How does an antibody cover a surface where nonpolar and aromatic side chains lie among charged ones? It has to fit the oily patches without leaving buried charges unpaired. The target posing this problem is an AraC effector-binding domain-containing protein from Micrococcales. All structures and outcomes here are computed, not measured, and real binding may differ.

Target: MEIVRGERVAQEIVGLHESVRMEELRDFFPRAMTAAGEALEARGVDPAGPPVALYEGMSEGTFEVTAGFPVPTGAAPSDDVVVAMLPGGATVEVIHEGSYDGLSDTYEELTAWFEENGMTPPTVMWEEYLVGPESGADPSHWQTRIVYPVG

Starting antibody Fv: VH: EVQLVESGGGLVQPGRSLRLSCTASGFKFKEFWMSWVRQAPGKGLEWVAEILSEQLGNHTEYAESVKGRFTISRDDSKSIVYLQMNSLRTEDTALYYCTRDIHGSLSLLMFGIEGSDVWGKGTTVTVSS VL: DIQMTQSPSSVSASVGDRVTITCRASQSIYKNLNWYQQKPGKAPKLLIYAASLLQSGVPSRFSGSGSGTDFTLTISSLQPEDFASYFCQQDAAYPVTFGGGTKVEME

Predicted complex (target, then binder):
């Protein structure tokens, strides 16, 4: 896997936002994806891309997390979901290929990369779930992109 | 080869205690969430308890029917998950399966994905006077 | 708690038949639904996860569909090894719950 620098345009996402303890993510993610999926379906809005988890301010097992779907600008549904923004600008990115079994190793490589390049990882970052289990039974084809906004 | 092997079942009287063990091999045990699921004779499946990974604080959850009486725990150094069963009742009589969740990663929940992809053969607990 | 209502409780079928089993959740669970197969005297085996995704090593004659509250497991052409009990399971919320099961029997 190759860690690369990139450039992004700011992107709206819709979903649920909660301040949760790490153990509460197990319950939060399914609830967030249910709420986001139902809200988009009810409004006839197609997602602008794969599912996203946005992390803001991680400390001592407590996360500010928004989970949901990217949407076209101005297409956010109302009521049962919130809108958040994936920051635009310069990024550091990596695609983790294969099953999620080795995702912690990928994060260790990112940490080493930031250190080697004299950079501090931002406290804001997100995961994009590009190719998941719905693409087939072979985990070797699954892809998760990790994105750090550095600019 | 991924395997789960349960042990510790037996015949006990109501009100007594029993500890089940499940020995895991063939995978990175500490990264996975583990569960106990039971099946009474001739009946369906009932989830009993789940324990998350150490990364998630070894968080535990229980079925209402066993809450306060059963305790799930894990020893990552030995790759063992335990079920301590106190104050046993006749309705706890079942075959107890140890299970592994498909993936202990929070990322998979974003796809609505969880499930028990590895099961042991089970260990029988009979609670009878 | 989220209750899972599975139907039918049993079905008699012949090799080659198309078999359909349904599962209804008492509230929306999006796609957080799994299907298991259990043969007599054996542990359950995961067939389908995330409502429609086939577990590795499971034959393509098995398929799952649905989202929200209504879900279906289909066996397109029943084989001799498919006579078993089938269970759905939601894992969207604690407590994790199973359907009551469907026994697929030889006619």
């Amino acid at each position: 896997m190759e860690i690369v620098r990139g450039e992004r345009v700011a992107q709206e996402i819709v979903g649920l936002h909660e301040s949760v303890r790490m153990e509460e993510l197990r319950d939060f993610f399914p609830r967030a994806m249910t709420a986001a999926g139902e809200a988009l379906e009810a409004r006839g809005v197609d997602p602008a891309g794969p599912p996203v988890a946005l992390y803001e301010g991680m400390s001592e097992g407590t996360f500010e997390v928004t989970a949901g779907f990217p949407v076209p600008t101005g297409a956010a549904p109302s009521d049962d979901v919130v809108v958040a923004m994936l920051p635009g600008g310069a990024t550091v990115e990596v695609i983790h290929e294969g099953s999620y079994d080795g995702l912690s190793d990928t994060y260790e490589e990112l940490t080493a990369w930031f250190e080697e390049n004299g950079m501090t990882p931002p406290t804001v970052m997100w995961e994009e779930y590009l190719v998941g289990p719905e693409s087939g039974a072979d985990p070797s084809h699954w892809q998760t992109r990790i994105v750090y906004p550095v600019g | 080869e991924v395997q789960l092997v349960e042990s510790g079942g037996g015949l006990v009287q109501p009100g007594r205690s029993l500890r089940l063990s499940c020995t895991a091999s063939g995978f990175k045990f500490k990264e996975f969430w583990m569960s106990w699921v039971r099946q009474a004779p001739g009946k369906g499946l009932e989830w009993v308890a789940e324990i998350l990974s150490e990364q998630l604080g070894n968080h535990t959850e229980y079925a209402e029917s066993v809450k306060g009486r059963f305790t799930i725990s894990r020893d990552d150094s030995k790759s063992i998950v335990y079920l301590q069963m106190n104050s046993l009742r006749t309705e706890d009589t079942a075959l107890y399966y140890c299970t592994r969740d498909i993936h202990g990663s929070l990322s998979l929940l974003m796809f609505g994905i969880e499930g028990s992809d590895v099961w042991g053969k089970g260990t029988t607990v009979t609670v009878s006077s | 708690d989220i209750q899972m209502t599975q139907s039918p409780s049993s079905v008699s079928a012949s090799v080659g038949d198309r078999v359909t089993i349904t599962c209804r959740a008492s509230q929306s669970i999006y796609k957080n639904l799994n299907w298991y197969q259990q043969k007599p005297g054996k542990a359950p085996k995961l067939l389908i996860y995330a409502a429609s995704l086939l577990q590795s090593g499971v034959p393509s004659r098995f398929s799952g569909s649905g989202s929200g509250t209504d879900f279906t497991l289909t066996i397109s052409s029943l084989q001799p090894e498919d006579f078993a009990s089938y269970f759905c399971q939601q894992d969207a919320a604690y407590p994790v719950t199973f359907g009551g099961g469907t026994k697929v029997e030889m006619e």

Numbering is sequential along each chain. Binder residues are marked VH or VL, and unmarked residues are the target's. Each variant is compared with the template, the best design so far.

## Variant 1

Problem: What does VH L106I do in CDR-H3?

Solution: Predicted affinity falls, and the template stays. The leucine rests against L25 and F29, whereas isoleucine leaves the binding geometry uncertain. The two are isomers, so shape probably matters here.

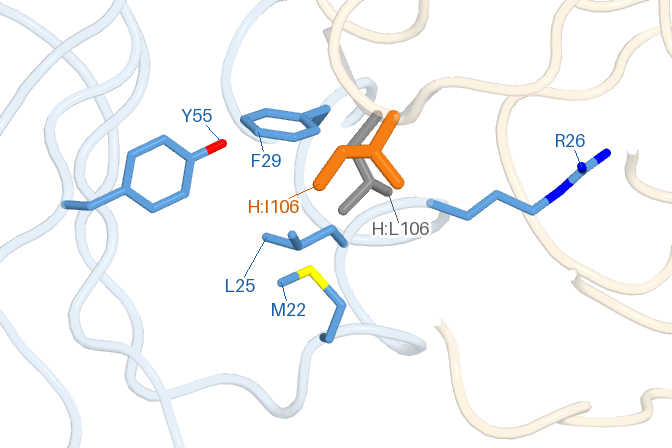
VH L106I near L25 and F29, with the old side chain gray, the new one orange and target residues blue. These views use one predicted model apiece and draw its polar contacts as dashes; the text follows the consensus of the predictions, so the two can differ.

## Variant 2

Problem: How does VL A92L fare in CDR-L3?

Solution: It is predicted to bind far better and becomes the template. Alanine only grazes D27 and P30, while leucine packs against both, plausibly filling spare room. The pose also shifts, giving VH E31 a hydrogen bond to S104 among other changes, so the benefit may not be purely local.

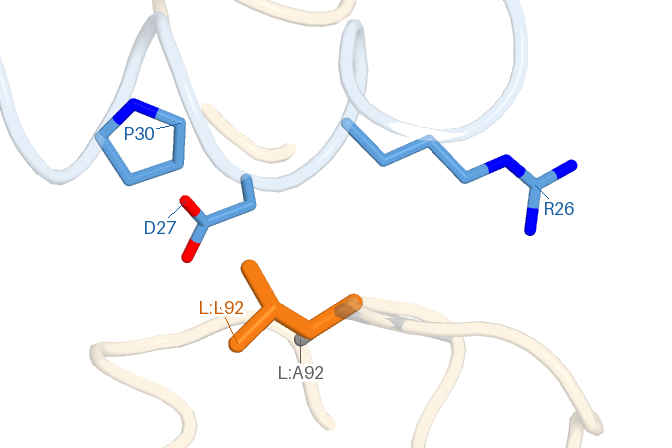
VL A92L beside R26, D27 and P30, with the old binder laid onto the new pose.

## Variant 3

Problem: What follows from VH L56I in CDR-H2?

Solution: The edit is predicted to be very harmful and is dropped. Leucine touches M22 and F63, but isoleucine reaches only M22. The binder shifts, and VH L109 loses L25 and R26. Branching nearer the backbone may unsettle this whole patch.

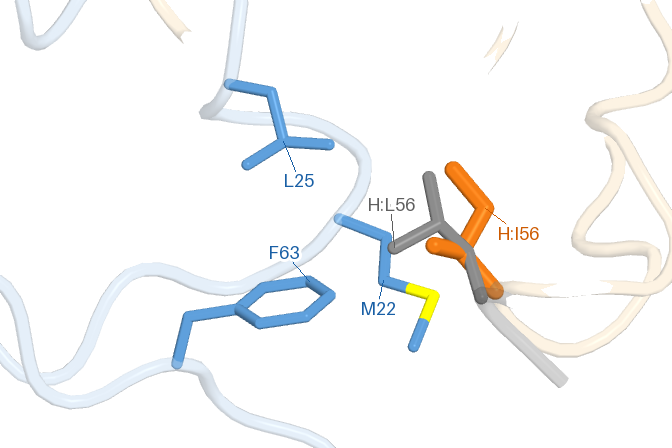
VH L56I with M22, L25 and F63.

## Variant 4

Problem: What happens when VH L109Y adds a ring to CDR-H3?

Solution: Predicted affinity falls steeply, so leucine stays. It nestles against L25, R26 and F29, while the tyrosine variant cannot be placed reliably. The ring may be too large for that space.

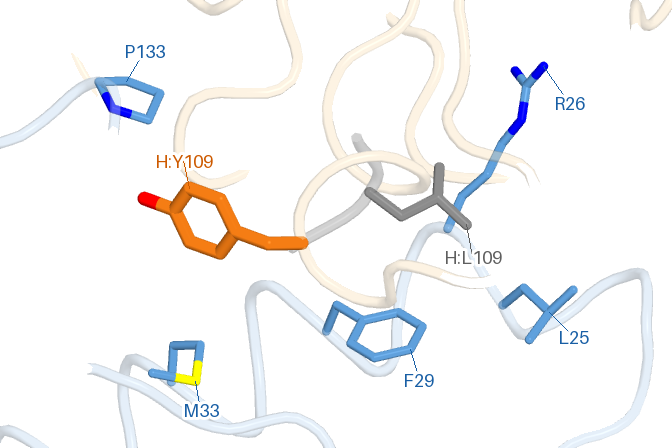
VH L109Y laid onto the template's pose, near L25, R26 and F29.

## Variant 5

Problem: How does CDR-H2 respond to VH L56W?

Solution: This variant is predicted to bind far worse and is set aside. Leucine's fit against M22 and F63 gives way to an uncertain arrangement. Taken with the isoleucine result, this suggests that hydrophobicity alone is not enough.

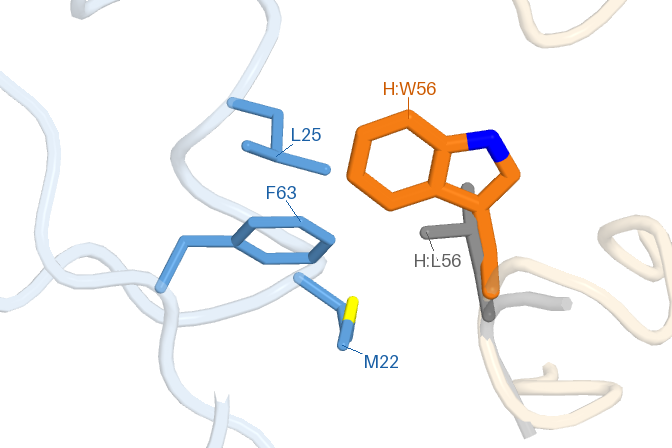
VH L56W laid onto the template's pose, beside M22, L25 and F63.

## Variant 6

Problem: What is the effect of VH L106W in CDR-H3?

Solution: Predicted affinity falls sharply, and the template stands. There, leucine contacts L25, Y55 and F63, but tryptophan yields no dependable model of the complex. Both edits at this position point to a preference for leucine's shape.

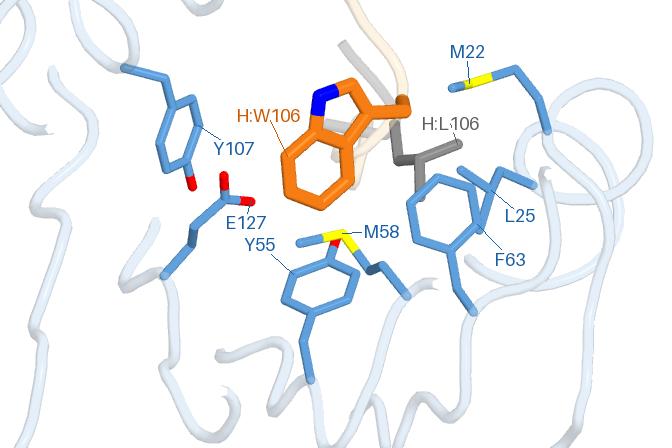
VH L106W among L25, Y55, M58 and F63.

## Variant 7

Problem: What if VH L108G removes a CDR-H3 side chain?

Solution: The edit is predicted to be helpful and is carried forward. Leucine packs against Y100, which glycine hardly reaches. Elsewhere, VL L53 gains contact with P133 and VH S107 loses Y129. The contacts do not clearly explain the gain, though glycine may let the loop relax.

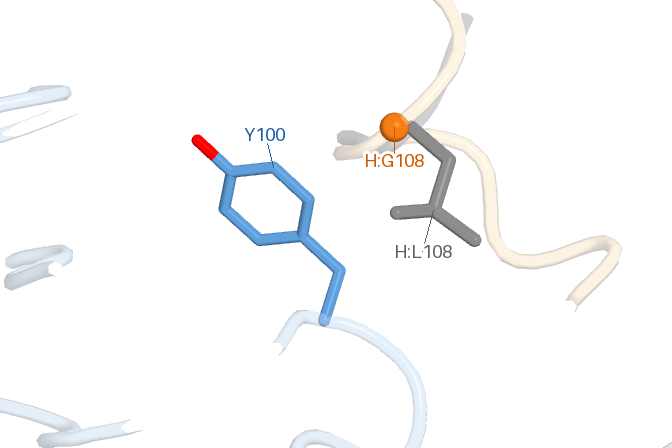
VH L108G next to Y100.

## Variant 8

Problem: How does VH S105I, a polar-to-nonpolar edit in CDR-H3, turn out?

Solution: It is predicted to be very harmful, so serine remains. Serine only brushes Y100 and L103, while isoleucine presses against both, and VH M110 trades A67 for A53. Added contact does not account for the loss; the larger, branched side chain perhaps strains the loop.

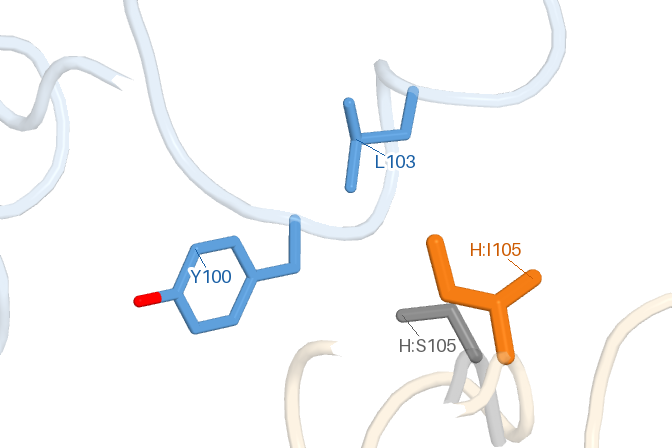
VH S105I with Y100 and L103.

## Variant 9

Problem: What comes of moving a methyl branch in CDR-H3 with VH I113L?

Solution: The variant is predicted to bind worse and is not kept. Leucine retains isoleucine's contacts with Y100 and W142 and adds P133, which leaves the decline unexplained.

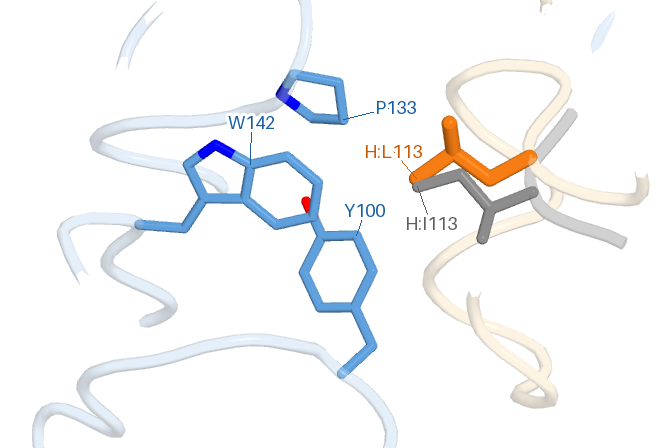
VH I113L near Y100, P133 and W142.

## Variant 10

Problem: What does VH E31H change in CDR-H1?

Solution: Predicted affinity stays about level, and the template is retained. Glutamate hydrogen-bonds to S104 but lies near the similarly charged E108. Histidine leans on S104 and hydrogen-bonds to D105 and E108. Losses elsewhere, including the salt bridge from VH D101 to R26, may offset that friendlier chemistry.

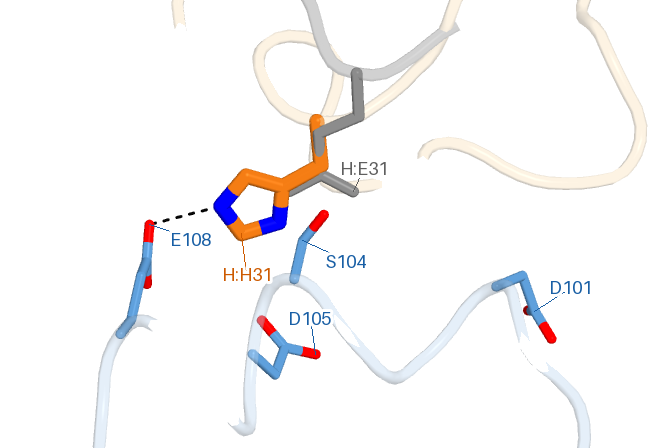
VH E31H with the target's D101, S104, D105 and E108.

## Variant 11

Problem: What happens when VH L109K puts a positive charge in CDR-H3?

Solution: Binding is predicted to be far worse, and the edit is discarded. Leucine lies against L25, R26 and F29, whereas lysine gives no trustworthy placement. Like tyrosine, it brings extra length and a polar tip to a largely nonpolar spot, and R26 may also repel it.

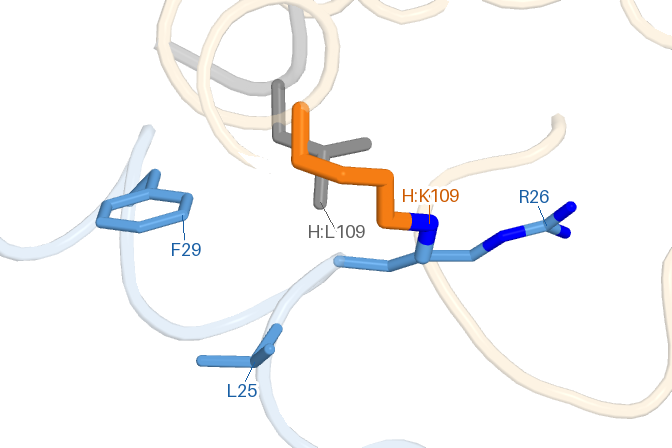
VH L109K beside L25, R26 and F29.

## Variant 12

Problem: How does removing a CDR-H3 charge with VH E114S play out?

Solution: Predicted affinity rises, making this the template. Glutamate packs against R26 and forms a salt bridge with it, while serine scarcely touches it. However, VH S105 gains a hydrogen bond to the Y100 backbone and contact with L103, and VH H59 meets E23. R26 still pairs with VH E50 and VH D101, so another acid may have been unnecessary.

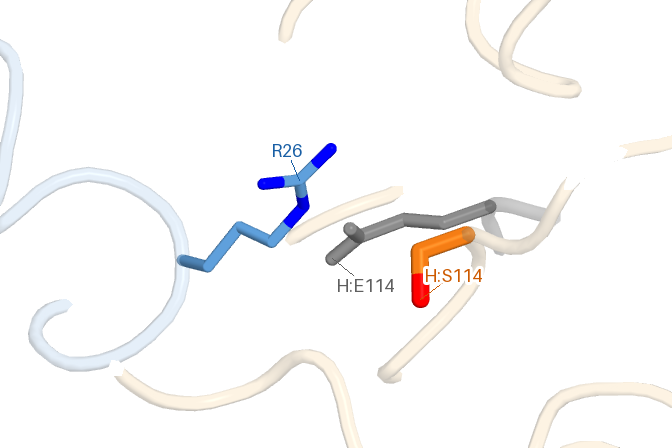
VH E114S next to R26.

## Variant 13

Problem: Where does VL L92W in CDR-L3 lead?

Solution: Predicted affinity falls a long way, so leucine is kept. In this template it touches D27, while tryptophan covers both D27 and P30. Yet VL Y30 loses R31, VH L56 loses L25 and VH H59 loses E23, suggesting that the bulk disturbs the wider fit.

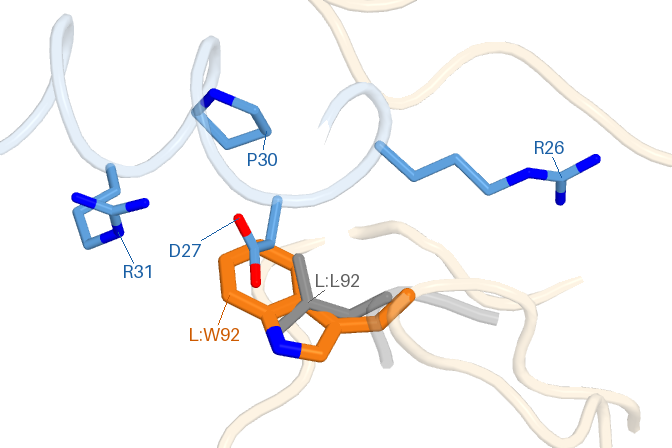
VL L92W with R26, D27, P30 and R31.

## Variant 14

Problem: How does CDR-H3 take VH M110L?

Solution: The edit is predicted to be harmless but offers no clear gain, so methionine stays. Both side chains contact F29, M33 and Y129, with leucine exchanging A67 for A53. This pocket seems to accept either nonpolar shape.

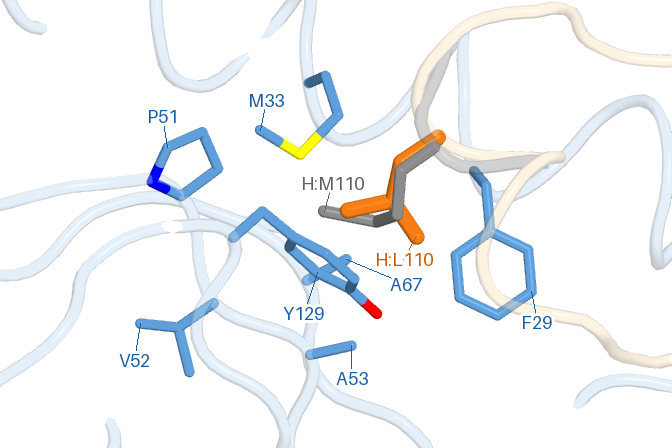
VH M110L among F29, M33, A53, A67 and Y129.

## What the target wants

Variant 12 is the best overall. It carries VL A92L, VH L108G and VH E114S, and is predicted to bind far better than the start.

Final design: VH: EVQLVESGGGLVQPGRSLRLSCTASGFKFKEFWMSWVRQAPGKGLEWVAEILSEQLGNHTEYAESVKGRFTISRDDSKSIVYLQMNSLRTEDTALYYCTRDIHGSLSGLMFGISGSDVWGKGTTVTVSS VL: DIQMTQSPSSVSASVGDRVTITCRASQSIYKNLNWYQQKPGKAPKLLIYAASLLQSGVPSRFSGSGSGTDFTLTISSLQPEDFASYFCQQDLAYPVTFGGGTKVEME

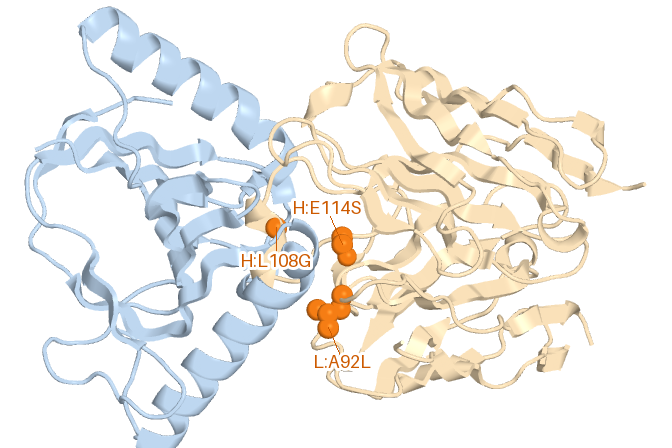
The final complex, with the target pale blue, the binder pale orange and side chains that differ from the start as orange spheres.

The predictions favor leucine at VH 56, 106 and 109, which together cover M22, L25, F29 and F63. They also favor leucine at VL 92 beside D27, over both smaller alanine and larger tryptophan. Isoleucine is preferred to leucine at VH 113, against Y100 and W142, while VH 110 accepts methionine or leucine. In the modelled interface, VH E50 and VH D101 balance the charge of R26.

Elsewhere in CDR-H3, the predictions favor small residues: serine at VH 105 and 114, and glycine at VH 108. They weigh against isoleucine at VH 56, 105 or 106, lysine at VH 109, and bulky aromatics in place of the favored leucines.